Designing a Minibinder Against an Actinomycetota Protein

How can a small helical protein grip a surface where greasy side chains lie among charges of both signs? Covering nonpolar groups is generally favorable, but a charge taken out of water needs a partner in return. Our target, an unannotated protein from Actinomycetota (possibly just one domain of it), poses this problem across strands, loops and a stretch of helix.

The target sequence is: MPGWRPLFVTDDEGTAGTLGDVASLRLFARAREIAGTGAADVPGATVDEVVAEAVRRFGPDFAELLASCRIWLNGEAVSGSTAVTDKDEVAVLPPVSGGCR

The starting binder, 93 residues long, is: SKEAQKEFIRLLKEFFEELKKAKSKEEMEKVKDKYRKKVENLLKKNGVSAKKRSRLMALFADLAEIDIFLKSPKLQEELLLVIIEQAERIFNQ

Predicted complex (target, then binder):
Amino acid sequence: MPGWRPLFVTDDEGTAGTLGDVASLRLFARAREIAGTGAADVPGATVDEVVAEAVRRFGPDFAELLASCRIWLNGEAVSGSTAVTDKDEVAVLPPVSGGCR
Amino acid sequence: SKEAQKEFIRLLKEFFEELKKAKSKEEMEKVKDKYRKKVENLLKKNGVSAKKRSRLMALFADLAEIDIFLKSPKLQEELLLVIIEQAERIFNQ
């Protein structure tokens, strides 16, 4: 069909998955300052995919911080393989030096 | 100053405890407004630059998100510690 393109073959606006797999990313403290924003919509079907896209968007200083950050999904600490939907909120908290050095 | 840093952190801890006690959105907003005024006044009275005040007030706002995004007590406590550490860095810059 002319003018139509499959959604999952496009890389427009930084969306990598299906349109329903965009997570709401919340950034606090040092993470917010490095990213330059406290919130972003980030594509990804898992926490790992969301994190990889955030690294690509926010650059190497963010990536360095994120290696020691805790990732929380809907208020719970999660692993990178945890599935994410468009109804989920992903929070990135920088490390506390007493616990994460 | 060291005294301003200590008082700012004390106010954040007090705000954290008061926010956890709030039982309605109206009470939460009242607590947020009360402590926003207290921390803003502290920073101005102690001659903290406008740039540092903006960064420190943004940390206060991060802590205020506890009632929206961070429902776990462990996550709430971790956010508080993260914010305190960042505030210390800002004061020492």
């Amino acid at each position: 069909m002319p003018g139509w393109r499959p959604l999952f073959v496009t890389d427009d606006e930084g969306t990598a998955g299906t349109l329903g797999d965009v997570a709401s990313l919340r950034l606090f403290a040092r993470a917010r300052e490095i990213a330059g924003t406290g919130a972003a919509d980030v594509p990804g079907a898992t926490v790992d995919e969301v994190v990889a896209e955030a690294v690509r968007r926010f650059g190497p200083d963010f990536a360095e911080l994120l290696a020691s950050c805790r990732i929380w999904l809907n208020g719970e600490a999660v692993s990178g393989s945890t599935a994410v939907t468009d109804k989920d909120e992903v929070a990135v908290l920088p490390p506390v030096s007493g616990g994460c050095r | 100053s060291k005294e301003a840093q200590k008082e700012f952190i004390r106010l954040l801890k007090e705000f954290f405890e008061e926010l956890k006690k709030a039982k309605s959105k109206e009470e939460m907003e009242k607590v947020k407004d009360k402590y926003r005024k207290k921390v803003e006044n502290l920073l101005k009275k102690n001659g903290v630059s406008a740039k540092k005040r903006s960064r420190l007030m943004a940390l206060f706002a991060d802590l205020a998100e506890i009632d929206i995004f961070l429902k776990s007590p462990k996550l709430q406590e971790e956010l508080l510690l993260v914010i305190i550490e960042q505030a210390e860095r800002i004061f020492n810059q």

Every structure and every effect on binding here is a model's presumably sensible estimate, and none has been measured.

The target's strands present Phe28, Trp72, Ala91 and Leu93 alongside the charged Arg26, Arg70 and Glu89. Its helix supplies Arg30, Arg32 and Glu33, while its loops add Ala29, Gly75, Glu76 and the run from Pro94 to Gly98. The binder approaches with its third, fourth and fifth helices. Each candidate is made from the running best, initially the starting design, and compared with it.

1. What does R55K+A58E do in the binder's third helix? It is predicted to weaken binding, so the starting design stays. Arg55 forms a salt bridge with the target's Glu33, which the shorter Lys55 only grazes. Glu58 gains a salt bridge to the target's Arg32, where alanine hardly reached, and some packing shifts along the fifth helix. The new ion pair may not repay the old one, though the two edits cannot be judged separately.

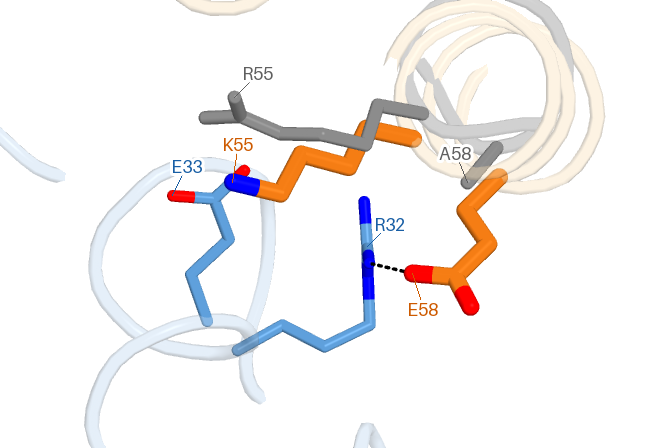
R55K+A58E beside the target's Arg32 and Glu33, with old side chains in gray, new ones in orange and target residues in blue. Each close-up shows one of several predicted models, with close polar atoms joined by dashes; the text follows the consensus of the predictions, so the two can differ.

2. How does E65D+L75M fare, with one edit in a loop and one in the fifth helix? This candidate outperforms in silico and becomes the running best. Asp65 holds no steady contact in this pose, giving up the glutamate's salt bridge to the target's Arg26. Met75 rests against the target's Trp72, Gly75 and Leu93, as leucine did, and the binder's Gln86 gains packing on the target's Ala29. Flexible methionine may fit this nonpolar patch more comfortably, but the contacts do not clearly explain the gain.

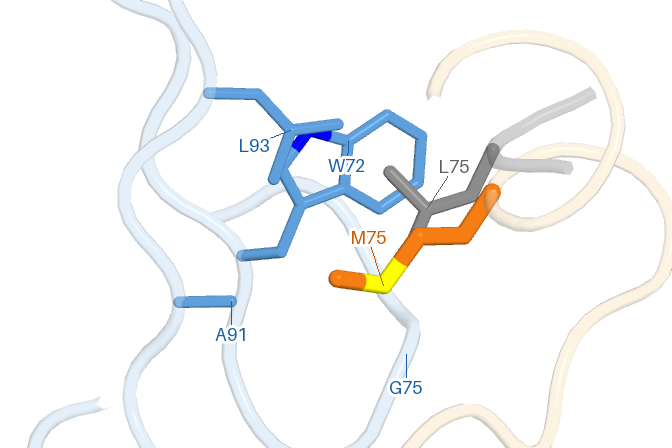
L75M with the target's Trp72, Gly75, Ala91 and Leu93.

3. What happens when F69V removes an aromatic ring from the fourth helix? Predicted binding is essentially unchanged, and the edit is not kept. Phe69 lies against the target's Arg26, Phe28, Glu89 and Ala91, whereas Val69 has no lasting contact. The ring apparently contributes less than its reach suggests, perhaps because it partly covers charged groups that prefer water.

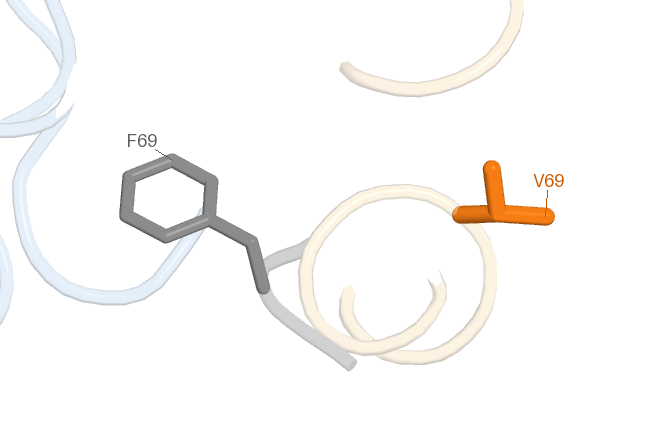
F69V, with the old binder laid onto the new pose and no target residue near enough to be drawn.

4. And if E85S puts a small, neutral side chain in the fifth helix? The candidate is more likely to bind, by the model, and takes over as the running best. Glu85 packs against the target's Val96 and Ser97 and hydrogen-bonds to Ser97; serine retains only the Val96 contact. Elsewhere, the binder's Gln86 gains a hydrogen bond to the backbone of the target's Arg30, although the binder's Arg55 also comes near that arginine's like charge. Serine plausibly lets the helix seat better while sparing the cost of stripping water from a carboxylate.

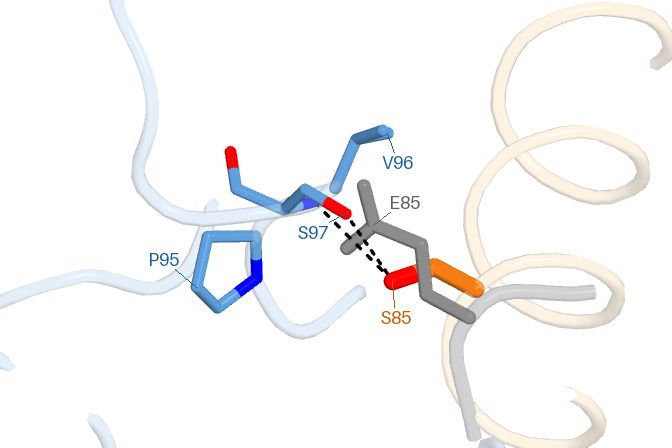
E85S beside the target's Pro95, Val96 and Ser97.

5. What follows from D62N+I68K, in the third and fourth helices? The pair is predicted to destabilize the complex severely and is dropped. Asp62 packs on the target's Phe28 and Arg32, hydrogen-bonds to the Ala29 backbone and forms a salt bridge with Arg32. Neutral Asn62 bonds to the backbone at Leu27 and Ala29 but loses that bridge. Lys68 abandons isoleucine's packing on the target's Arg26, and the binder's Asp65, which pairs with Arg26 in the running best, lets go too. Removing a negative charge and adding a positive one probably suits this arginine-rich edge poorly.

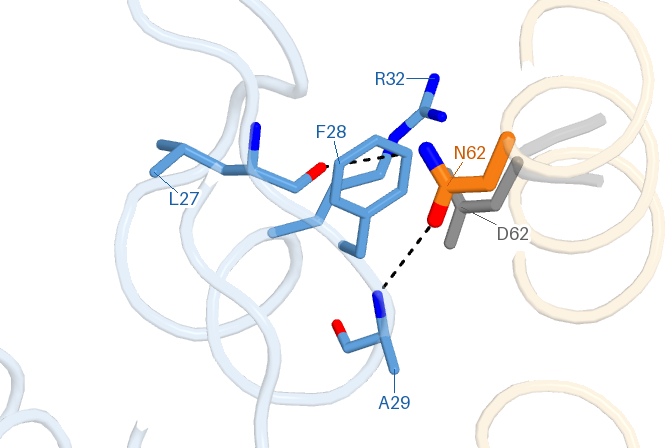
D62N with the target's Leu27, Phe28, Ala29 and Arg32.

6. Where does D65E+Q86L leave us? It is inferior by the score, so the running best stands. Either acid at binder position 65 pairs with the target's Arg26. In the fifth helix, Leu86 preserves glutamine's packing on the target's Ala29 and Arg30, but cannot hydrogen-bond to the Arg30 backbone or to Glu33. A hydrocarbon beside these polar groups may leave them poorly satisfied, though the return to Glu65 could share the blame.

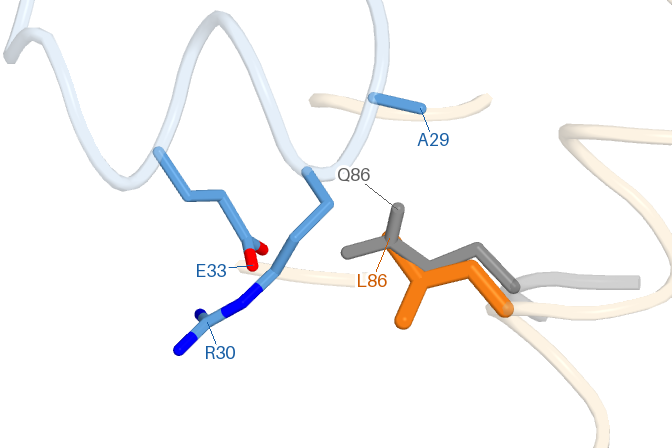
Q86L beside the target's Ala29, Arg30 and Glu33.

7. What about an acid at that same position, in I68M+Q86E? The result is about level in silico, and neither edit is carried forward. Met68 leaves the target's Arg26 and only brushes its Glu89. Glu86 still packs on the target's Ala29 and Arg30, but loses glutamine's hydrogen bonds and sits near the like-charged Glu33. The binder's Arg89 also approaches the target's Arg30. These contacts do not explain the tie, but they suggest that glutamine's hydrogen bonds are not indispensable.

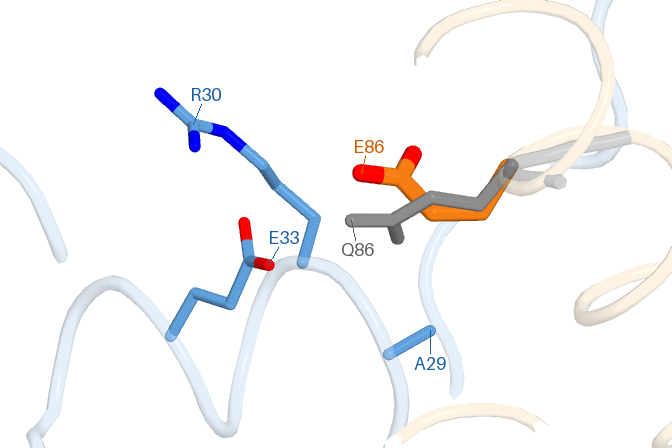
Q86E with the target's Ala29, Arg30 and Glu33.

8. How does the model respond to R55L+E78H, which replaces two charged residues? It predicts much weaker binding, and the candidate is set aside. Leu55 escapes the like charge of the target's Arg30 but forfeits the salt bridge to Glu33, and the binder's Gln86 slips off the target's Ala29 and Arg30. In the fifth helix, His78 maintains glutamate's packing on the target's Trp72 and Leu93 and adds a hydrogen bond to the Pro94 backbone. The visible damage gathers around the target's helix, which points toward position 55 without clearing the histidine.

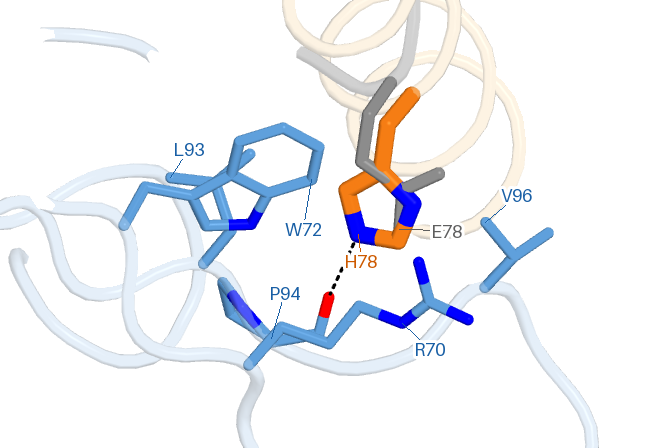
E78H among the target's Arg70, Trp72, Leu93, Pro94 and Val96.

9. What do the branched side chains of A58V+F69I bring? The candidate underperforms in silico and is not kept. Val58 packs against the target's Arg32, which alanine scarcely meets. Ile69 lies on the target's Arg26 and Phe28, where phenylalanine lay on Phe28 and Ala91. Meanwhile the binder's Asp65 loses its bridge to Arg26, and its Gln86 loses the bond to the target's Arg30 backbone. Added bulk at 58 may nudge the binder out of place, or isoleucine may intrude on the Arg26 pairing.

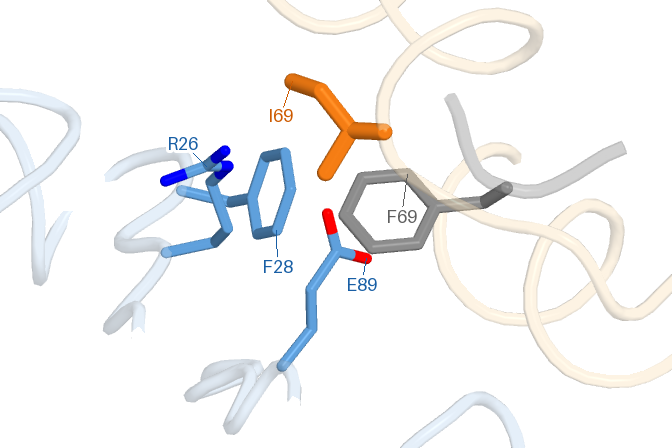
F69I near the target's Arg26, Phe28 and Glu89, with the old binder laid onto the new pose.

10. What does a lone charge reversal, R55E, do? By the model, the binder is less likely to bind, and Arg55 stays. Glu55 makes no steady contact, so the salt bridge with the target's Glu33 disappears. The binder's Gln86 also loses its hold on the target's Arg30 and Glu33. With only one edit in play, we can infer that arginine is worth having despite the nearby positive charge of Arg30, perhaps because it steadies this whole polar cluster.

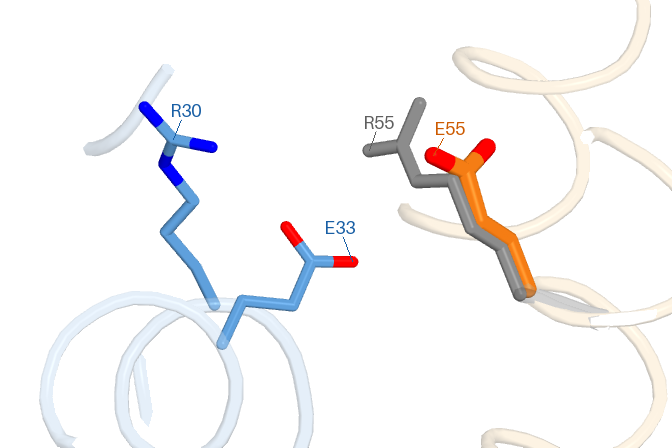
R55E beside the target's Arg30 and Glu33.

11. How does S72A+R89E compare, editing a loop and the far end of the fifth helix? It is predicted to stabilize the complex, and both edits enter the running best. Ala72 gives up serine's packing and backbone hydrogen bond at the target's Gly75. The binder's Arg89 only skimmed the target's Gly98, and its replacement has no steady partner. The gains lie elsewhere: the binder's Ile68 packs on the target's Phe28, while its Lys71 and Lys74 form salt bridges with the target's Glu89 and Glu76, respectively. Releasing the loop may allow a better seating, and the charge reversal may suit a target bearing Arg30 nearby.

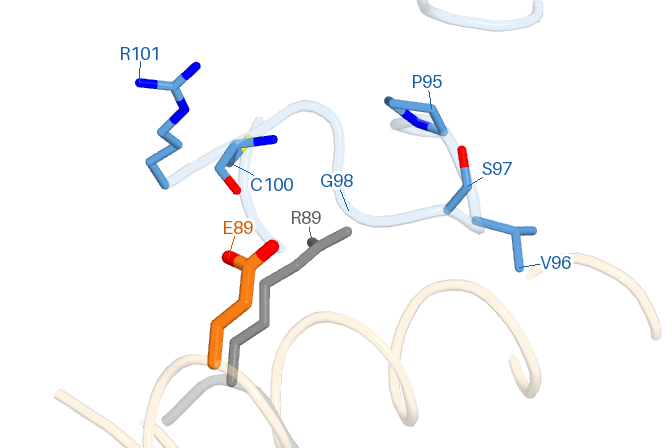
R89E near the target's Pro95, Val96, Ser97, Gly98, Cys100 and Arg101.

12. What comes of F69Y+E78M? This candidate is inferior by the score and is discarded. Phe69 has no steady contact in the running best, whereas Tyr69 packs on the target's Phe28 and Glu89 and hydrogen-bonds to the latter. The binder's Lys71 loses its bridge to that same glutamate, so tyrosine may simply displace a better partner. Met78 covers the target's Trp72 and Leu93 as glutamate did, but the binder's Leu79 comes off Leu93. Either edit could be responsible.

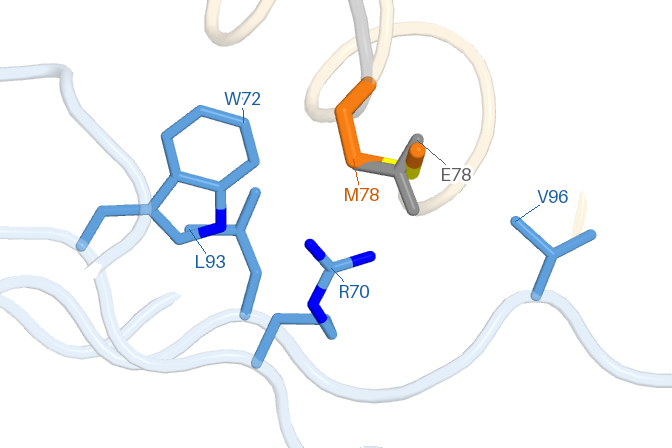
E78M with the target's Arg70, Trp72, Leu93 and Val96.

13. What if V82E+E89K rearranges the charges along the fifth helix? The pair underperforms badly in silico, leaving the running best in place. Glu82 still meets the target's Pro94, but sets a carboxylate where valine offered hydrocarbon. The binder's new Lys89 lies near the like-charged Arg30 of the target. The binder's Glu78 and Leu79 lose the target's Leu93, and its Lys74 loses the target's Glu76. A partly buried acid and charge repulsion could both be loosening the helix.

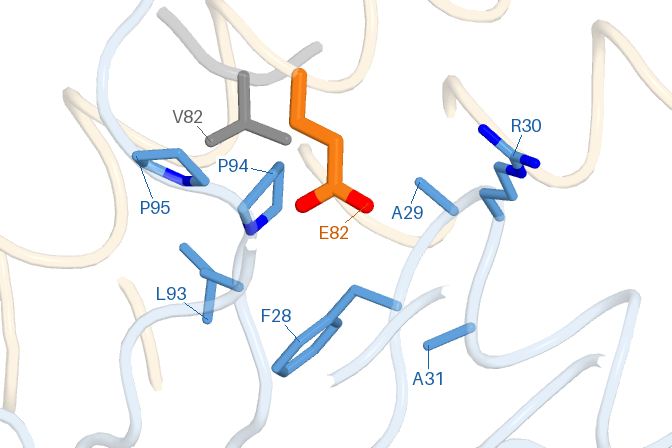
V82E among the target's Phe28, Ala29, Arg30, Leu93, Pro94 and Pro95.

14. How does the binder take to trading two acids for valines in D62V+E78V? It is far less likely to bind, by the model, and the edits are dropped. No reliable bound arrangement emerges, so we can reason only from the old contacts. Valine cannot reproduce Asp62's salt bridge to the target's Arg32 or its side-chain hydrogen bonding at Ala29, and it may be too short to span the target's Trp72 and Leu93 as Glu78 does. It also forms helices less readily than glutamate.

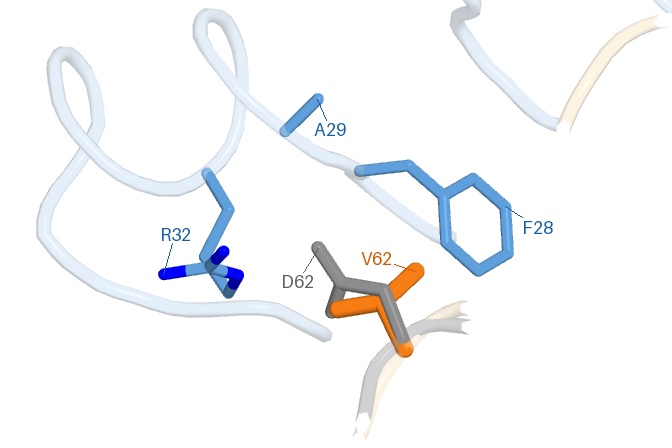
D62V beside the target's Phe28, Ala29 and Arg32, with the variant laid onto the earlier design's pose.

15. What happens when E78A+L79Y shrinks one side chain and enlarges its neighbor? Predicted binding weakens sharply, and the running best is unchanged. Ala78 loses the target's Trp72 and Leu93 and only grazes Val96. Tyr79 keeps leucine's contact with the target's Phe28 but not with Leu93, and the binder's Ile68 and Met75 both leave Phe28. A gap beside an oversized ring would plausibly spoil the close fit over the target's strands.

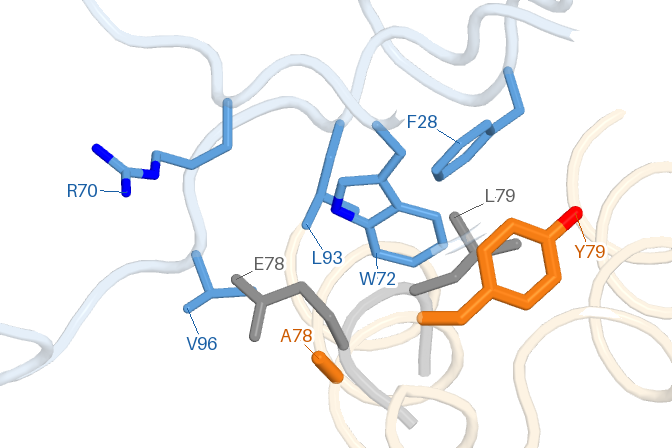
E78A+L79Y with the target's Phe28, Arg70, Trp72, Leu93 and Val96.

16. And two adjacent glutamates in the fifth helix, L81E+V82E? They are predicted to destabilize the complex greatly and are not adopted. Glu81 retains little of leucine's packing on the target's Val96. Glu82 stays on the target's Pro94 and even forms a salt bridge with Arg30, yet the binder's Met75 loses the target's Phe28, its Glu78 loses Leu93, and its Lys74 loses Glu76. As in candidate 13, charge seems a poor match for this proline and valine surface, here even with a partner available.

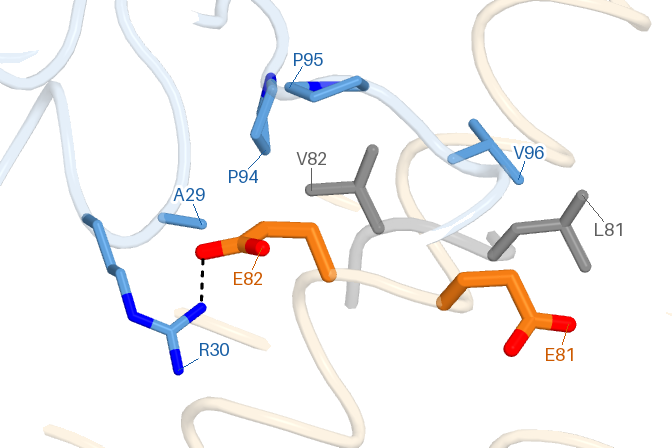
L81E+V82E beside the target's Ala29, Arg30, Pro94, Pro95 and Val96.

17. What is the effect of R55Y+K74N, at opposite sides of the interface? The candidate is far inferior by the score and goes no further. Tyr55 hardly reaches the target's Glu33, arginine's salt-bridge partner. Asn74 rests on the target's Trp72 in place of lysine's pairing with Glu76. The binder's Lys71 also parts from the target's Glu89, and its Ile68 and Met75 from Phe28. Losing charged anchors on both flanks probably lets the packing between them slip.

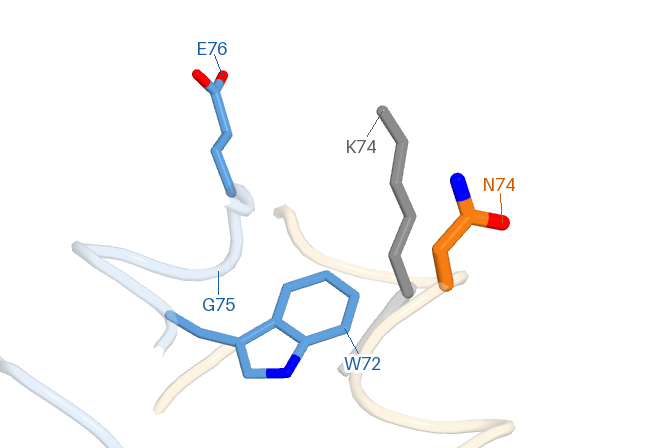
K74N with the target's Trp72, Gly75 and Glu76.

18. How do the two threonines of A58T+D65T fare? They are predicted to weaken binding, so neither is kept. Thr58 packs on the target's Arg32, while Thr65 trades aspartate's salt bridge with Arg26 for a glancing touch on Phe28. The binder's Phe69 replaces its Ile68 against Phe28, and the bridges from its Lys71 and Lys74 vanish. Each larger residue tried at 58 reaches Arg32 in a candidate that falls behind, hinting that space is tight, though another edit always accompanies it.

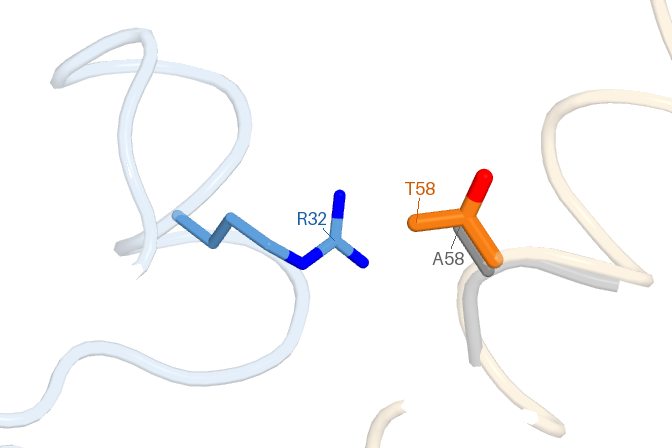
A58T beside the target's Arg32.

19. What does A4V change in the first helix? Predicted binding stays about the same, and the edit is not retained. Neither alanine nor valine has a steady contact with the target here, so a little extra hydrocarbon presumably has nothing to act on.

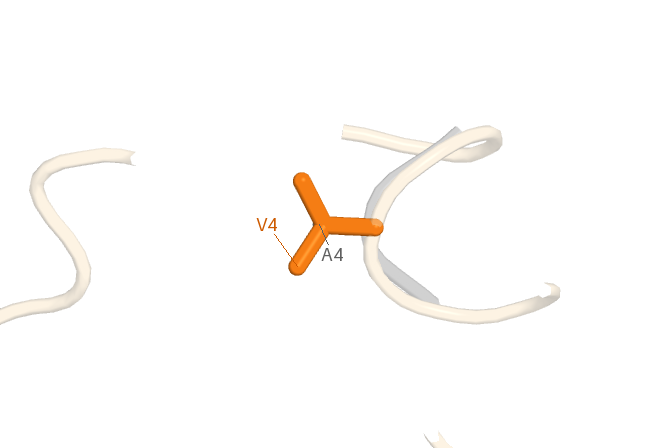
A4V, with no target residue close enough to be drawn.

The overall best is candidate 11, which carries E65D+L75M+E85S+S72A+R89E. It far outperforms the starting design in silico, and the model is confident about its interface.

Its sequence is: SKEAQKEFIRLLKEFFEELKKAKSKEEMEKVKDKYRKKVENLLKKNGVSAKKRSRLMALFADLADIDIFLKAPKMQEELLLVIISQAEEIFNQ

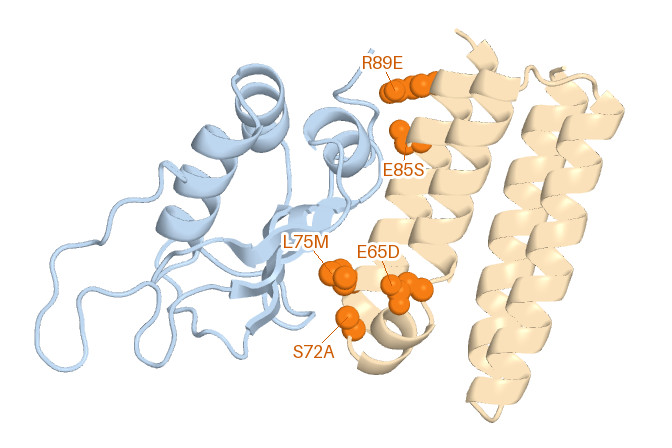
The whole final complex, with the target in pale blue, the binder in pale orange and side chains that differ from the start as orange spheres.

So what does this target want from a binder? The predictions favor a closely fitted nonpolar center, with the binder's Ile68, Met75 and Leu79 sharing the target's Phe28, Trp72, Ala91 and Leu93, and the long side chain of Glu78 lying over Trp72 and Leu93. They favor hydrophobic residues at binder positions 81 and 82, against the target's Val96 and Pro94, and a small serine at 85.

Around that center, they favor matched charges: the binder's Arg55 with the target's Glu33, Asp62 with Arg32, Asp65 with Arg26, Lys71 with Glu89, and Lys74 with Glu76. The binder's polar Gln86 suits the target's Arg30 and Glu33, while its Phe69 appears dispensable. Of these assignments, Arg55 and Ser85 are supported by single edits; the others rest on paired edits or modelled contacts.

The predictions argue against replacing Arg55, removing the charge at 62, placing acids at 81 and 82, or shortening 78 while enlarging 79. More tentatively, they disfavor bulk at 58 and a positive charge at binder position 89. Throughout, they favor keeping the whole interface well seated over adding one contact at its neighbors' expense.